# Side-chain swaps in a minibinder against ribonuclease P protein

The starting design is a 93-residue minibinder that lays a helix and an edge strand against the ribonuclease P protein component of an Actinomycetes bacterium. All structures and effects described here come from computation, not from experiment.

Target sequence: MLPRNARLTSPEEFARTTKSGFRQSSTSLVAYLYLTEKTEPARCGLIVSKNVGGSVVRHRIARQLRHGLLEHITQLPTGALIVIRALPTATAKEVRQELDLALPKLITKSLAKK

Starting design: DEEMTEDEVLDYIKNFYKKELEKDGAKDVDEMWDVVMELMDKSDESKLIKNMELAEFGDAVYVFIQFKDGNDYVLVFVVDDDGNVEAEQEELQ

Computed backbone of the complex, before any changes:
Amino acid sequence: MLPRNARLTSPEEFARTTKSGFRQSSTSLVAYLYLTEKTEPARCGLIVSKNVGGSVVRHRIARQLRHGLLEHITQLPTGALIVIRALPTATAKEVRQELDLALPKLITKSLAKK
Amino acid sequence: DEEMTEDEVLDYIKNFYKKELEKDGAKDVDEMWDVVMELMDKSDESKLIKNMELAEFGDAVYVFIQFKDGNDYVLVFVVDDDGNVEAEQEELQ
């Protein structure tokens, strides 16, 4: 799992992010971003569907997404809550590249509306 | 069997995952998450289930279950320091 200090902490944070956050879709994933008033570093959550593949594929995808999120985390807006949902079309070879493209677009959306 | 209710499917999954988690001896959420990731391949899928998702957040393992009729449920698994697993059903908000 993500390190505890980078991880969303509650079902409420998770639900708020996916229901009320800014959304950016791609072929392999949907990214959500919710801005809070907090000054703490961003926190992240992941969702991996059974339909993505077998457990080996799902573990690889989760690992790629964790690595990508941790590399971006200091560049995310302060107090951001982030959720990444891997879609059935996700592959371990491409999902990281799609994350790297989706996060900047999502950040731009959130700041333009702020 | 094709005649299982959604509640019977949920109870089956809860009891199966609880037993396998205790048998594995997982002692924290990180270990449980890895085990549940594997169990999702080994559980028989009910024909009633549209999708299952594993979520990574907090200090519990959350399994989201979407039924084909549109009803959605969350199964929550927690473990204590002794390796005892509790399985609960919660509503999504």

The binder's first strand pairs with a target strand, with M52, L54 and E56 making backbone hydrogen bonds to target K50, V48 and L46. At the end of that strand, binder F57 rests against target L8, S10, P11 and F14, and G58 bonds to the neighboring target loop. The binder's second helix runs along target S55, R58 and H59. The site is rich in arginine, and binder D30, D41, E53, E56 and D59 all form salt bridges with it.

Each trial swaps binder residues in the parent sequence, meaning the best design so far.

## Trial 1: N51W/F57V/G58D/Q93E

N51W/F57V/G58D/Q93E is predicted to diminish binding sharply. Tryptophan at binder position 51 gives up the asparagine's hydrogen bonds to target S49 and N51, and the smaller V57 keeps target F14 but loses L8 and P11. D58 adds a salt bridge to target R4, while terminal E93 stays peripheral. The new charge pair apparently cannot offset the losses, though no swap can be blamed individually.

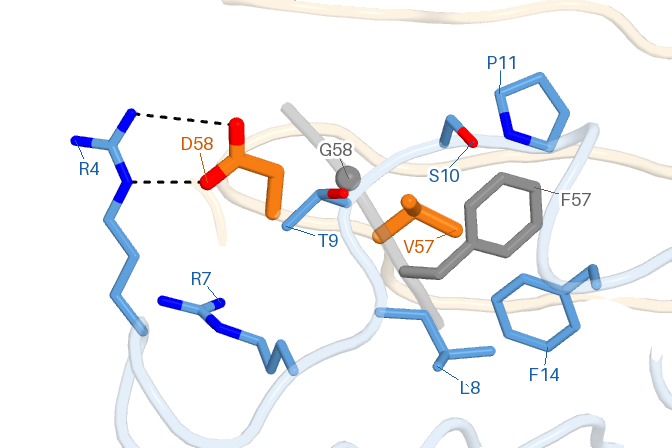
F57V and G58D near target R4, L8, P11 and F14, with old side chains gray, new ones orange and target residues blue. Dashes in these pictures mark polar contacts in a single prediction; the description keeps to bonds found in a majority of the models.

## Trial 2: G58L

With G58L, predicted binding is reduced. The loop glycine bonds through its backbone to target R7 and L8, whereas leucine loses those bonds and meets target R43 in a shifted pose. Binder D30 also parts from target R7. Glycine allows backbone shapes that other residues find costly, which may matter in this turn.

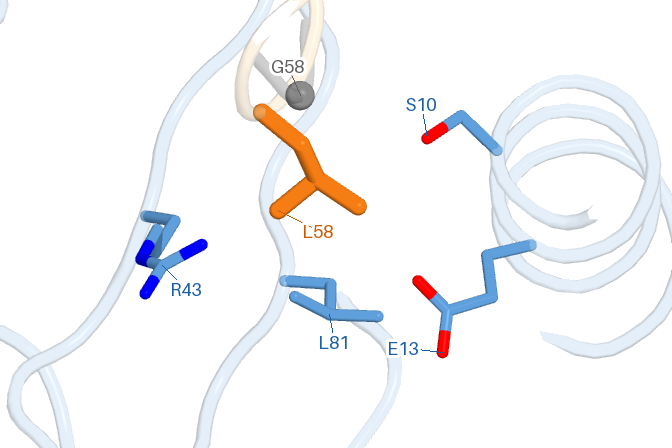
G58L near target S10, E13, R43 and L81, with the old binder overlaid on the new pose.

## Trial 3: E38Q/E45K/E56P/F57A

The calculation disfavors E38Q/E45K/E56P/F57A. Proline has no backbone NH to offer a neighboring strand, and P56 loses both the pairing with target L46 and the salt bridge to R66. A57 retains only target F14. K45 gives up the salt bridge to target K50, and Q38 touches target S55 without hydrogen bonding to it.

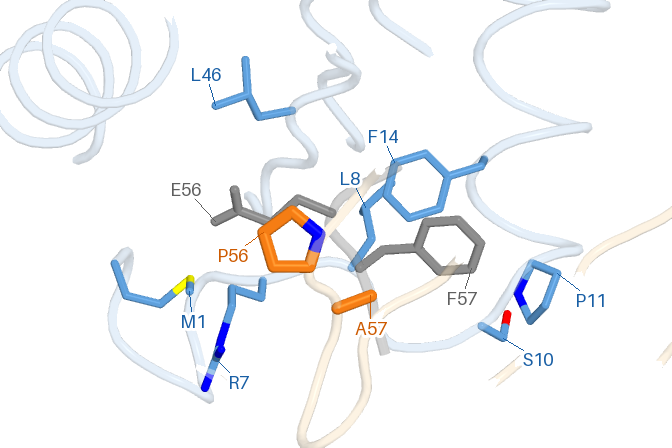
E56P and F57A near target M1, L8, F14 and L46.

## Trial 4: E38H/E45Y/G58Y/F64V

E38H/E45Y/G58Y/F64V is predicted to bind much worse. H38 and Y45 lose the glutamates' polar links to target S55 and K50, and V64 no longer reaches target F14. Y58 lies against target R4 and T9 and keeps the backbone bond to L8, but not to R7. The cost is probably spread over several positions.

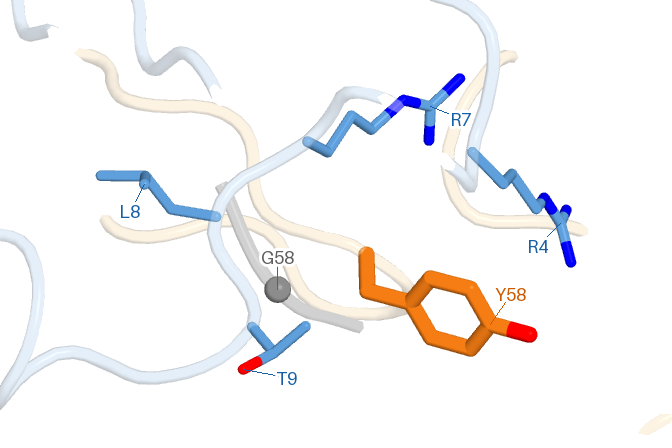
G58Y beside target R4, R7, L8 and T9.

## Trial 5: E56K

E56K is predicted to destabilize the complex. The strand glutamate forms a salt bridge with target R66 and bonds to the backbones of target L2 and L46. Lysine loses these interactions and brings a positive charge close to R66, so repulsion is a likely contributor.

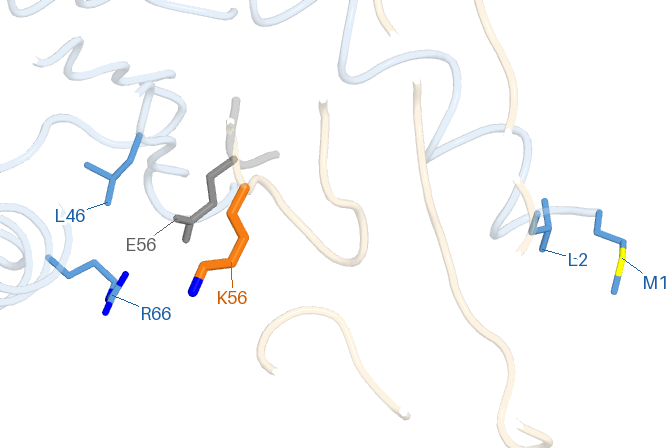
E56K among target M1, L2, L46 and R66.

## Trial 6: E53K/L54V/F57I/G58Y

Predicted binding falls steeply with E53K/L54V/F57I/G58Y. The calculation finds no reliable placement for this variant, so its contacts are unknown. In the parent sequence, E53 pairs with target R85, L54 bonds to the backbone of target V48, and F57 and G58 meet the loop around target L8. A lysine facing R85 is one plausible liability.

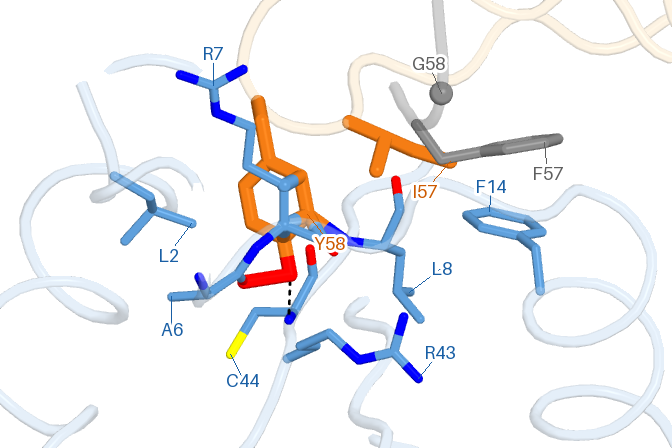
F57I and G58Y near target R7, L8, F14 and R43.

## Trial 7: M37I/E38D/E53Q/D59N

M37I/E38D/E53Q/D59N is predicted to bind worse. Q53 still lies against target I47 and S49 but loses the salt bridge to R85, and N59 only grazes target R4 and R7. In the helix, I37 loses touch with target S55, while D38 hydrogen bonds to target S55 and H59. Neutralizing acids that face arginines may account for the decline.

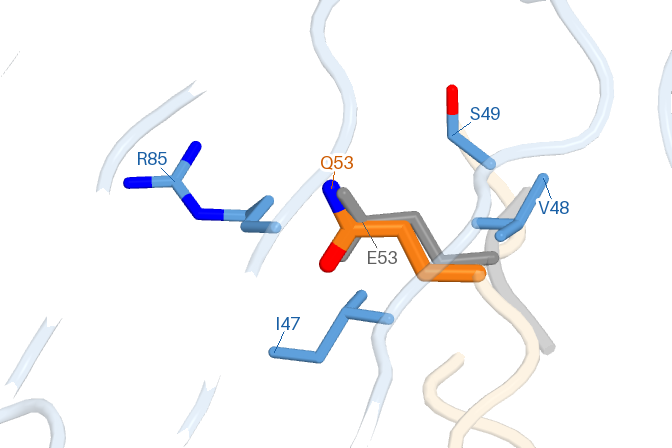
E53Q near target I47, S49 and R85.

## Trial 8: E38L/K50R/N51M/D59S

The calculation strongly disfavors E38L/K50R/N51M/D59S and leaves its binding mode uncertain. The swaps remove side chains that bond to the target in the parent sequence: E38 to S55, N51 to S49 and N51, and D59 to R4 and R7. Binder K50 is only marginally involved to begin with. The lost polar groups are a possible cause.

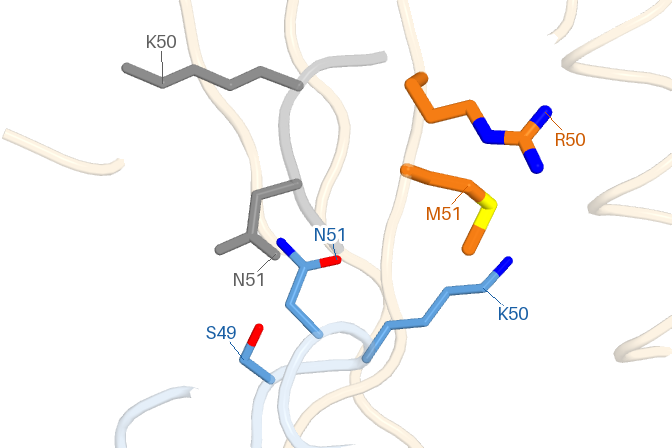
Binder N51M and K50R near target S49, K50 and N51, with the variant overlaid on the parent pose.

## Trial 9: D30E/E38V/N51L/E56W

D30E/E38V/N51L/E56W is predicted to destabilize the complex severely, and no dependable pose emerges. E30 preserves its charge, but the other swaps put hydrophobic groups where polar ones meet target S55, S49 and R66. A bulky tryptophan may also fit poorly at the strand pairing, although the swaps cannot be separated.

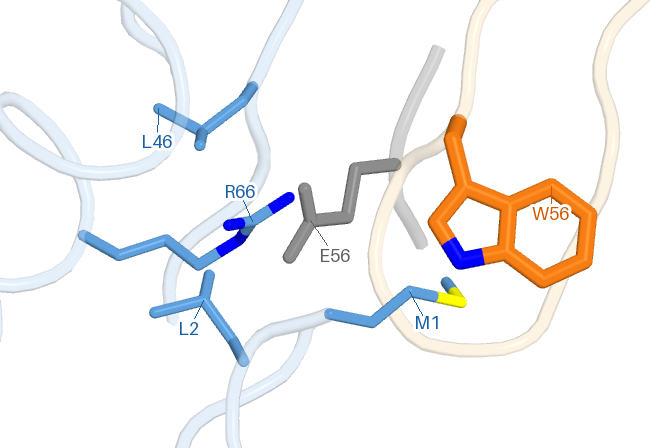
E56W near target M1, L46 and R66, with the variant overlaid on the parent pose.

## Trial 10: F57Y

F57Y is predicted to diminish binding. Tyrosine meets the same target residues as phenylalanine, namely L8, S10, P11 and F14, so the contacts do not explain the result. Its hydroxyl may be costly to bury in this largely nonpolar patch.

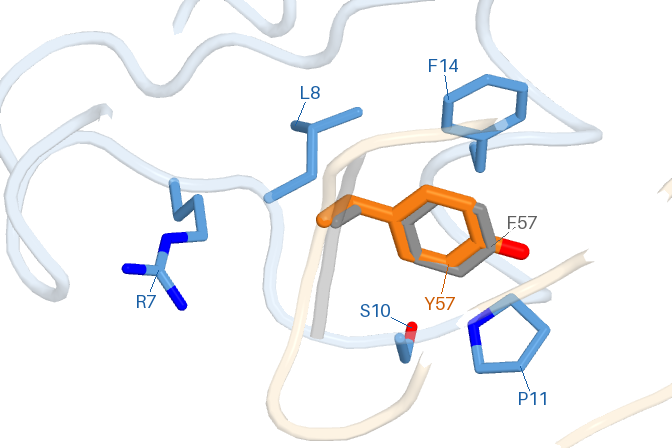
F57Y beside target L8, S10, P11 and F14.

## Trial 11: E38D

E38D is predicted to boost binding, and it enters the parent sequence. The shorter acid keeps the hydrogen bond to target S55 and adds one to H59, perhaps because it holds its carboxylate closer to the helix. Other contacts adjust, with binder M37 reaching target V48 and E56 turning toward target R7. The same swap appeared in trial 7, where its companions presumably masked the benefit.

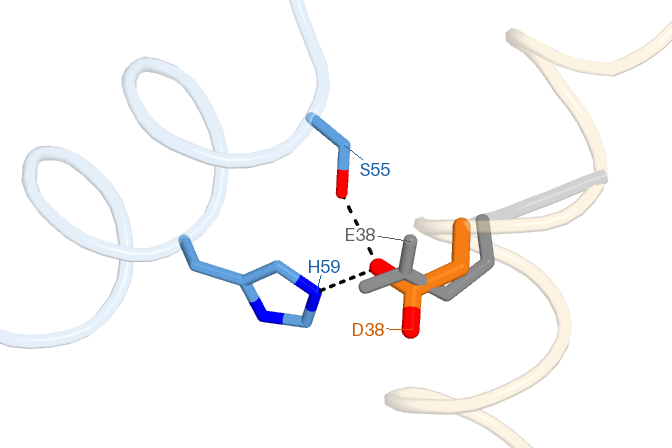
E38D beside target S55 and H59.

## Trial 12: M37R/N51M/E56D/F57L

With M37R/N51M/E56D/F57L, predicted binding is greatly reduced, and the binder has no well-defined position. Arginine replaces a methionine lying against target V48, R58 and H59, where added positive charge is probably unwelcome. M51 cannot reproduce the asparagine's hydrogen bonds, while D56 and L57 shorten side chains that reach target R7 and the F14 patch.

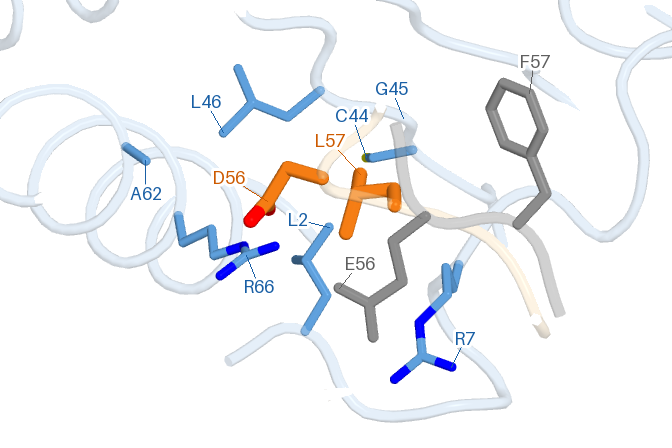
F57L and E56D near target R7, L46 and R66, with the variant overlaid on the parent pose.

## Trial 13: D38A/E45N/M52L/Y62N

D38A/E45N/M52L/Y62N is predicted to bind far worse. A38 cannot hydrogen bond to target S55 or H59, N45 loses the salt bridge to target K50, and N62 leaves target P11. L52 preserves the methionine's backbone bond and contact with target K50, so the other swaps look more likely to be responsible.

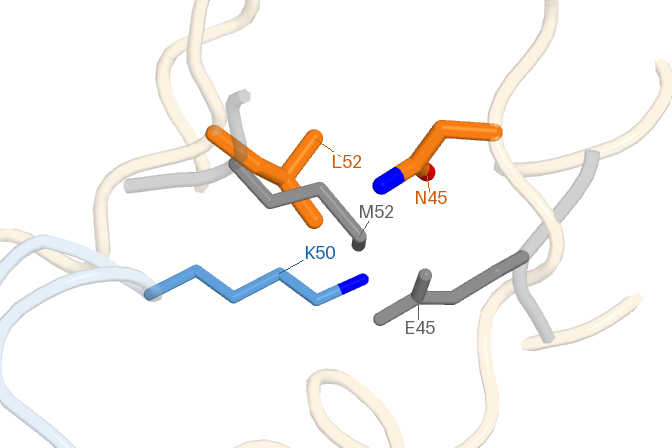
M52L and E45N around target K50.

## Trial 14: D30E/M37S/F57M/F64I

The calculation favors D30E/M37S/F57M/F64I, and all four swaps join D38 in the parent sequence. In the helix, E30 forms a salt bridge with target R66 instead of R7, and S37 trades nonpolar contact for side-chain hydrogen bonds to target S55 and R58. Binder D34 now bonds to target H59 in place of D38.

In the sheet, M57 keeps target L8, F14 and I47, leaves S10 and P11, and reaches G45 and V83. I64 meets target F14 and I47, where the parent's phenylalanine had no lasting contact. A flexible methionine beside a branched isoleucine may fill this hydrophobic surface better than the aromatic rings, but the gain belongs to the set as a whole.

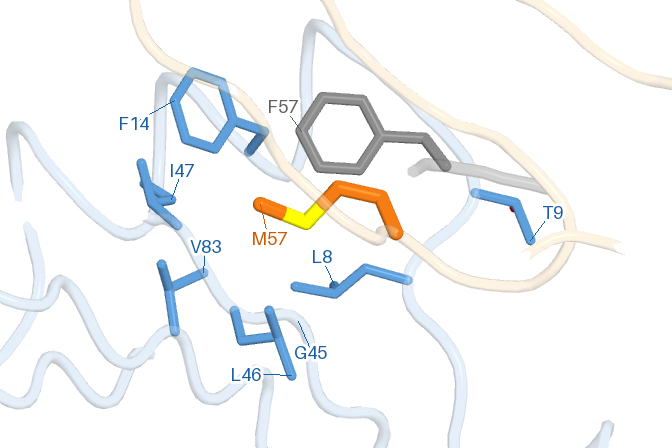
F57M among target L8, F14, G45, I47 and V83.

## Trial 15: Q93N

Predicted binding is essentially unchanged by Q93N, so the parent sequence stays. The terminal glutamine only brushes target K19, while asparagine gains a hydrogen bond to it involving the backbone. A bond at a mobile chain end probably adds little.

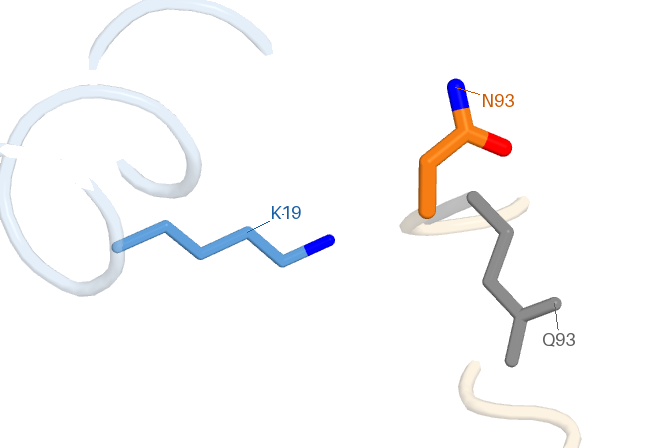
Q93N beside target K19.

## Trial 16: Y62M

Y62M is disfavored by the calculation. In the current parent sequence, this second-strand tyrosine covers target P11 and F14 and hydrogen bonds to the backbone of target S10. Methionine keeps the nonpolar contacts but loses the bond, and binder M57 withdraws from target I47 and V83. The tyrosine may therefore both anchor the patch and support its neighbor.

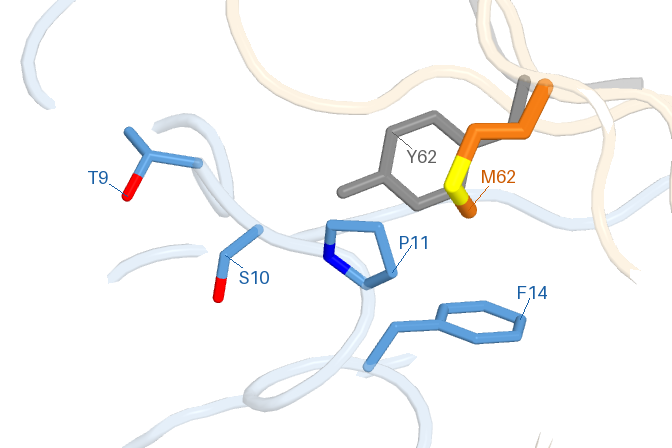
Y62M near target S10, P11 and F14.

## Trial 17: K47G

K47G is predicted to diminish binding. Neither residue at this binder loop position makes lasting contact with the target, so there is no direct explanation. Binder M57 loses target I47 and V83, and Y62 loses its bond to target S10, which could reflect an indirect effect of a looser loop.

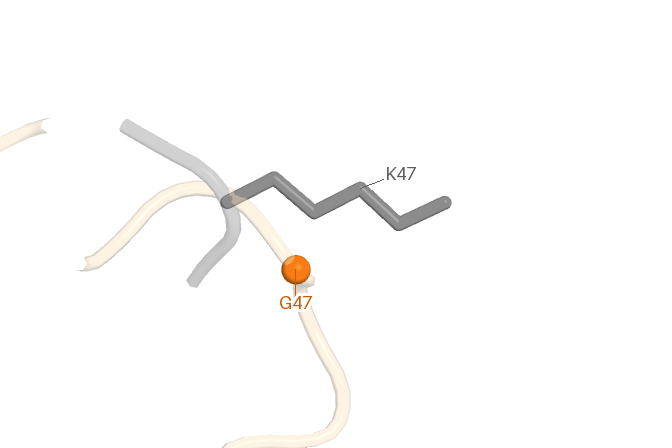
K47G, with no target residue close enough to be drawn.

## Trial 18: D34S/E53T/L54N/L92I

D34S/E53T/L54N/L92I is predicted to destabilize the complex greatly, leaving no trustworthy pose. The swaps remove the acids that meet target H59 and R85, make the strand residue paired with target V48 polar, and reshape a contact with target F14. Disturbing the central strand is a plausible cause, though an unconfirmed one.

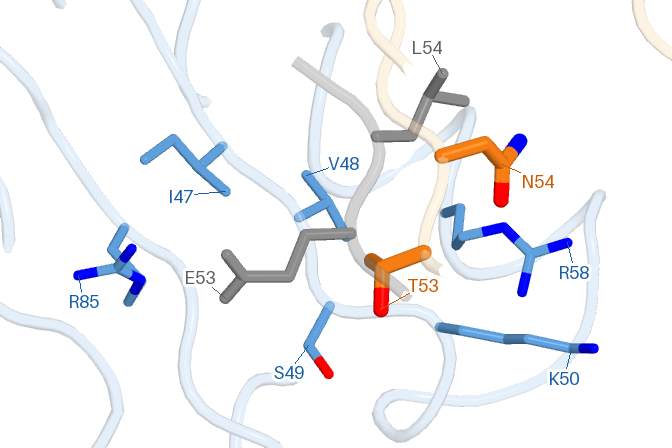
E53T and L54N near target V48, S49, R58 and R85, with the variant overlaid on the parent pose.

## Trial 19: A60V

A60V leaves predicted binding about the same and is not carried forward. The second-strand alanine makes no lasting target contact, and valine only skims target T9. Nearby gains and losses appear to cancel, as binder M57 picks up target R43 and C44 but releases I47.

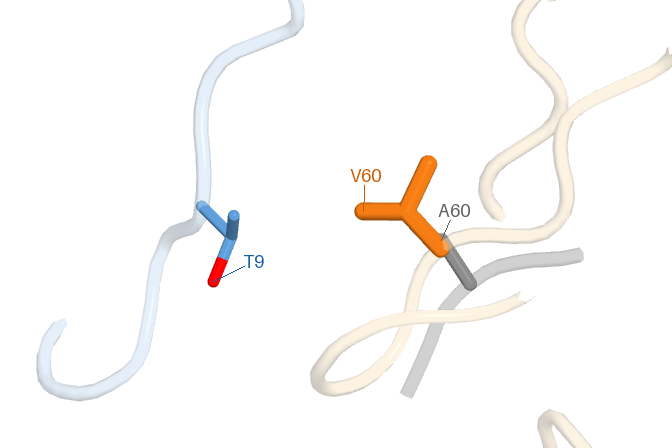
A60V beside target T9.

## The final design

The best design is that of trial 14, which carries D30E/M37S/E38D/F57M/F64I. It is predicted to bind far better than the starting design, and its interface is modelled with confidence.

Final sequence: DEEMTEDEVLDYIKNFYKKELEKDGAKDVEEMWDVVSDLMDKSDESKLIKNMELAEMGDAVYVIIQFKDGNDYVLVFVVDDDGNVEAEQEELQ

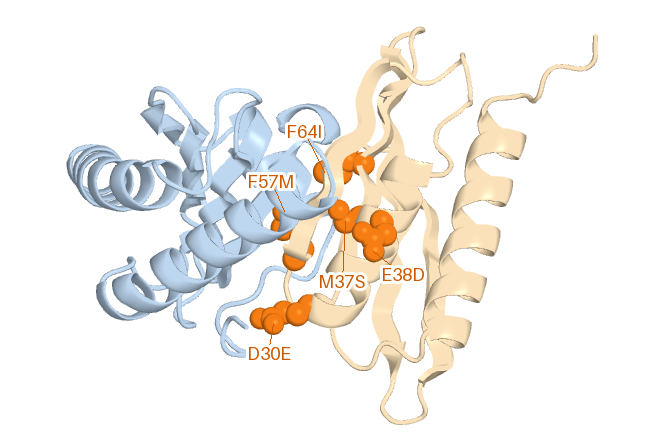
The whole final complex, with the target pale blue, the binder pale orange and side chains that differ from the start shown as orange spheres.

## What this target wants from a binder

The predictions favor an edge strand, here binder residues 52 to 56, that pairs with the backbone of target K50, V48 and L46, followed by glycine at position 58 to meet target L8. Acids should face the arginines: binder E30 and E56 at target R66, D41 at R58, E53 at R85 and D59 at R4. Along the helix, short polar side chains such as D34, S37 and D38 suit target S55, R58 and H59, with aspartate favored over glutamate at position 38.

The hydrophobic surface formed by target L8, P11, F14, I47 and V83 takes nonpolar partners. M57 and I64 serve in the best design, although they were only tested together with other swaps, and Y62 adds a hydrogen bond at the rim.

The calculations argue against lysine at position 56, tyrosine at 57, leucine at 58, methionine at 62 and glycine at 47. Sets of swaps that strip acids facing the target's basic residues are also disfavored, while the modest changes tried at positions 60 and 93 offer no predicted gain.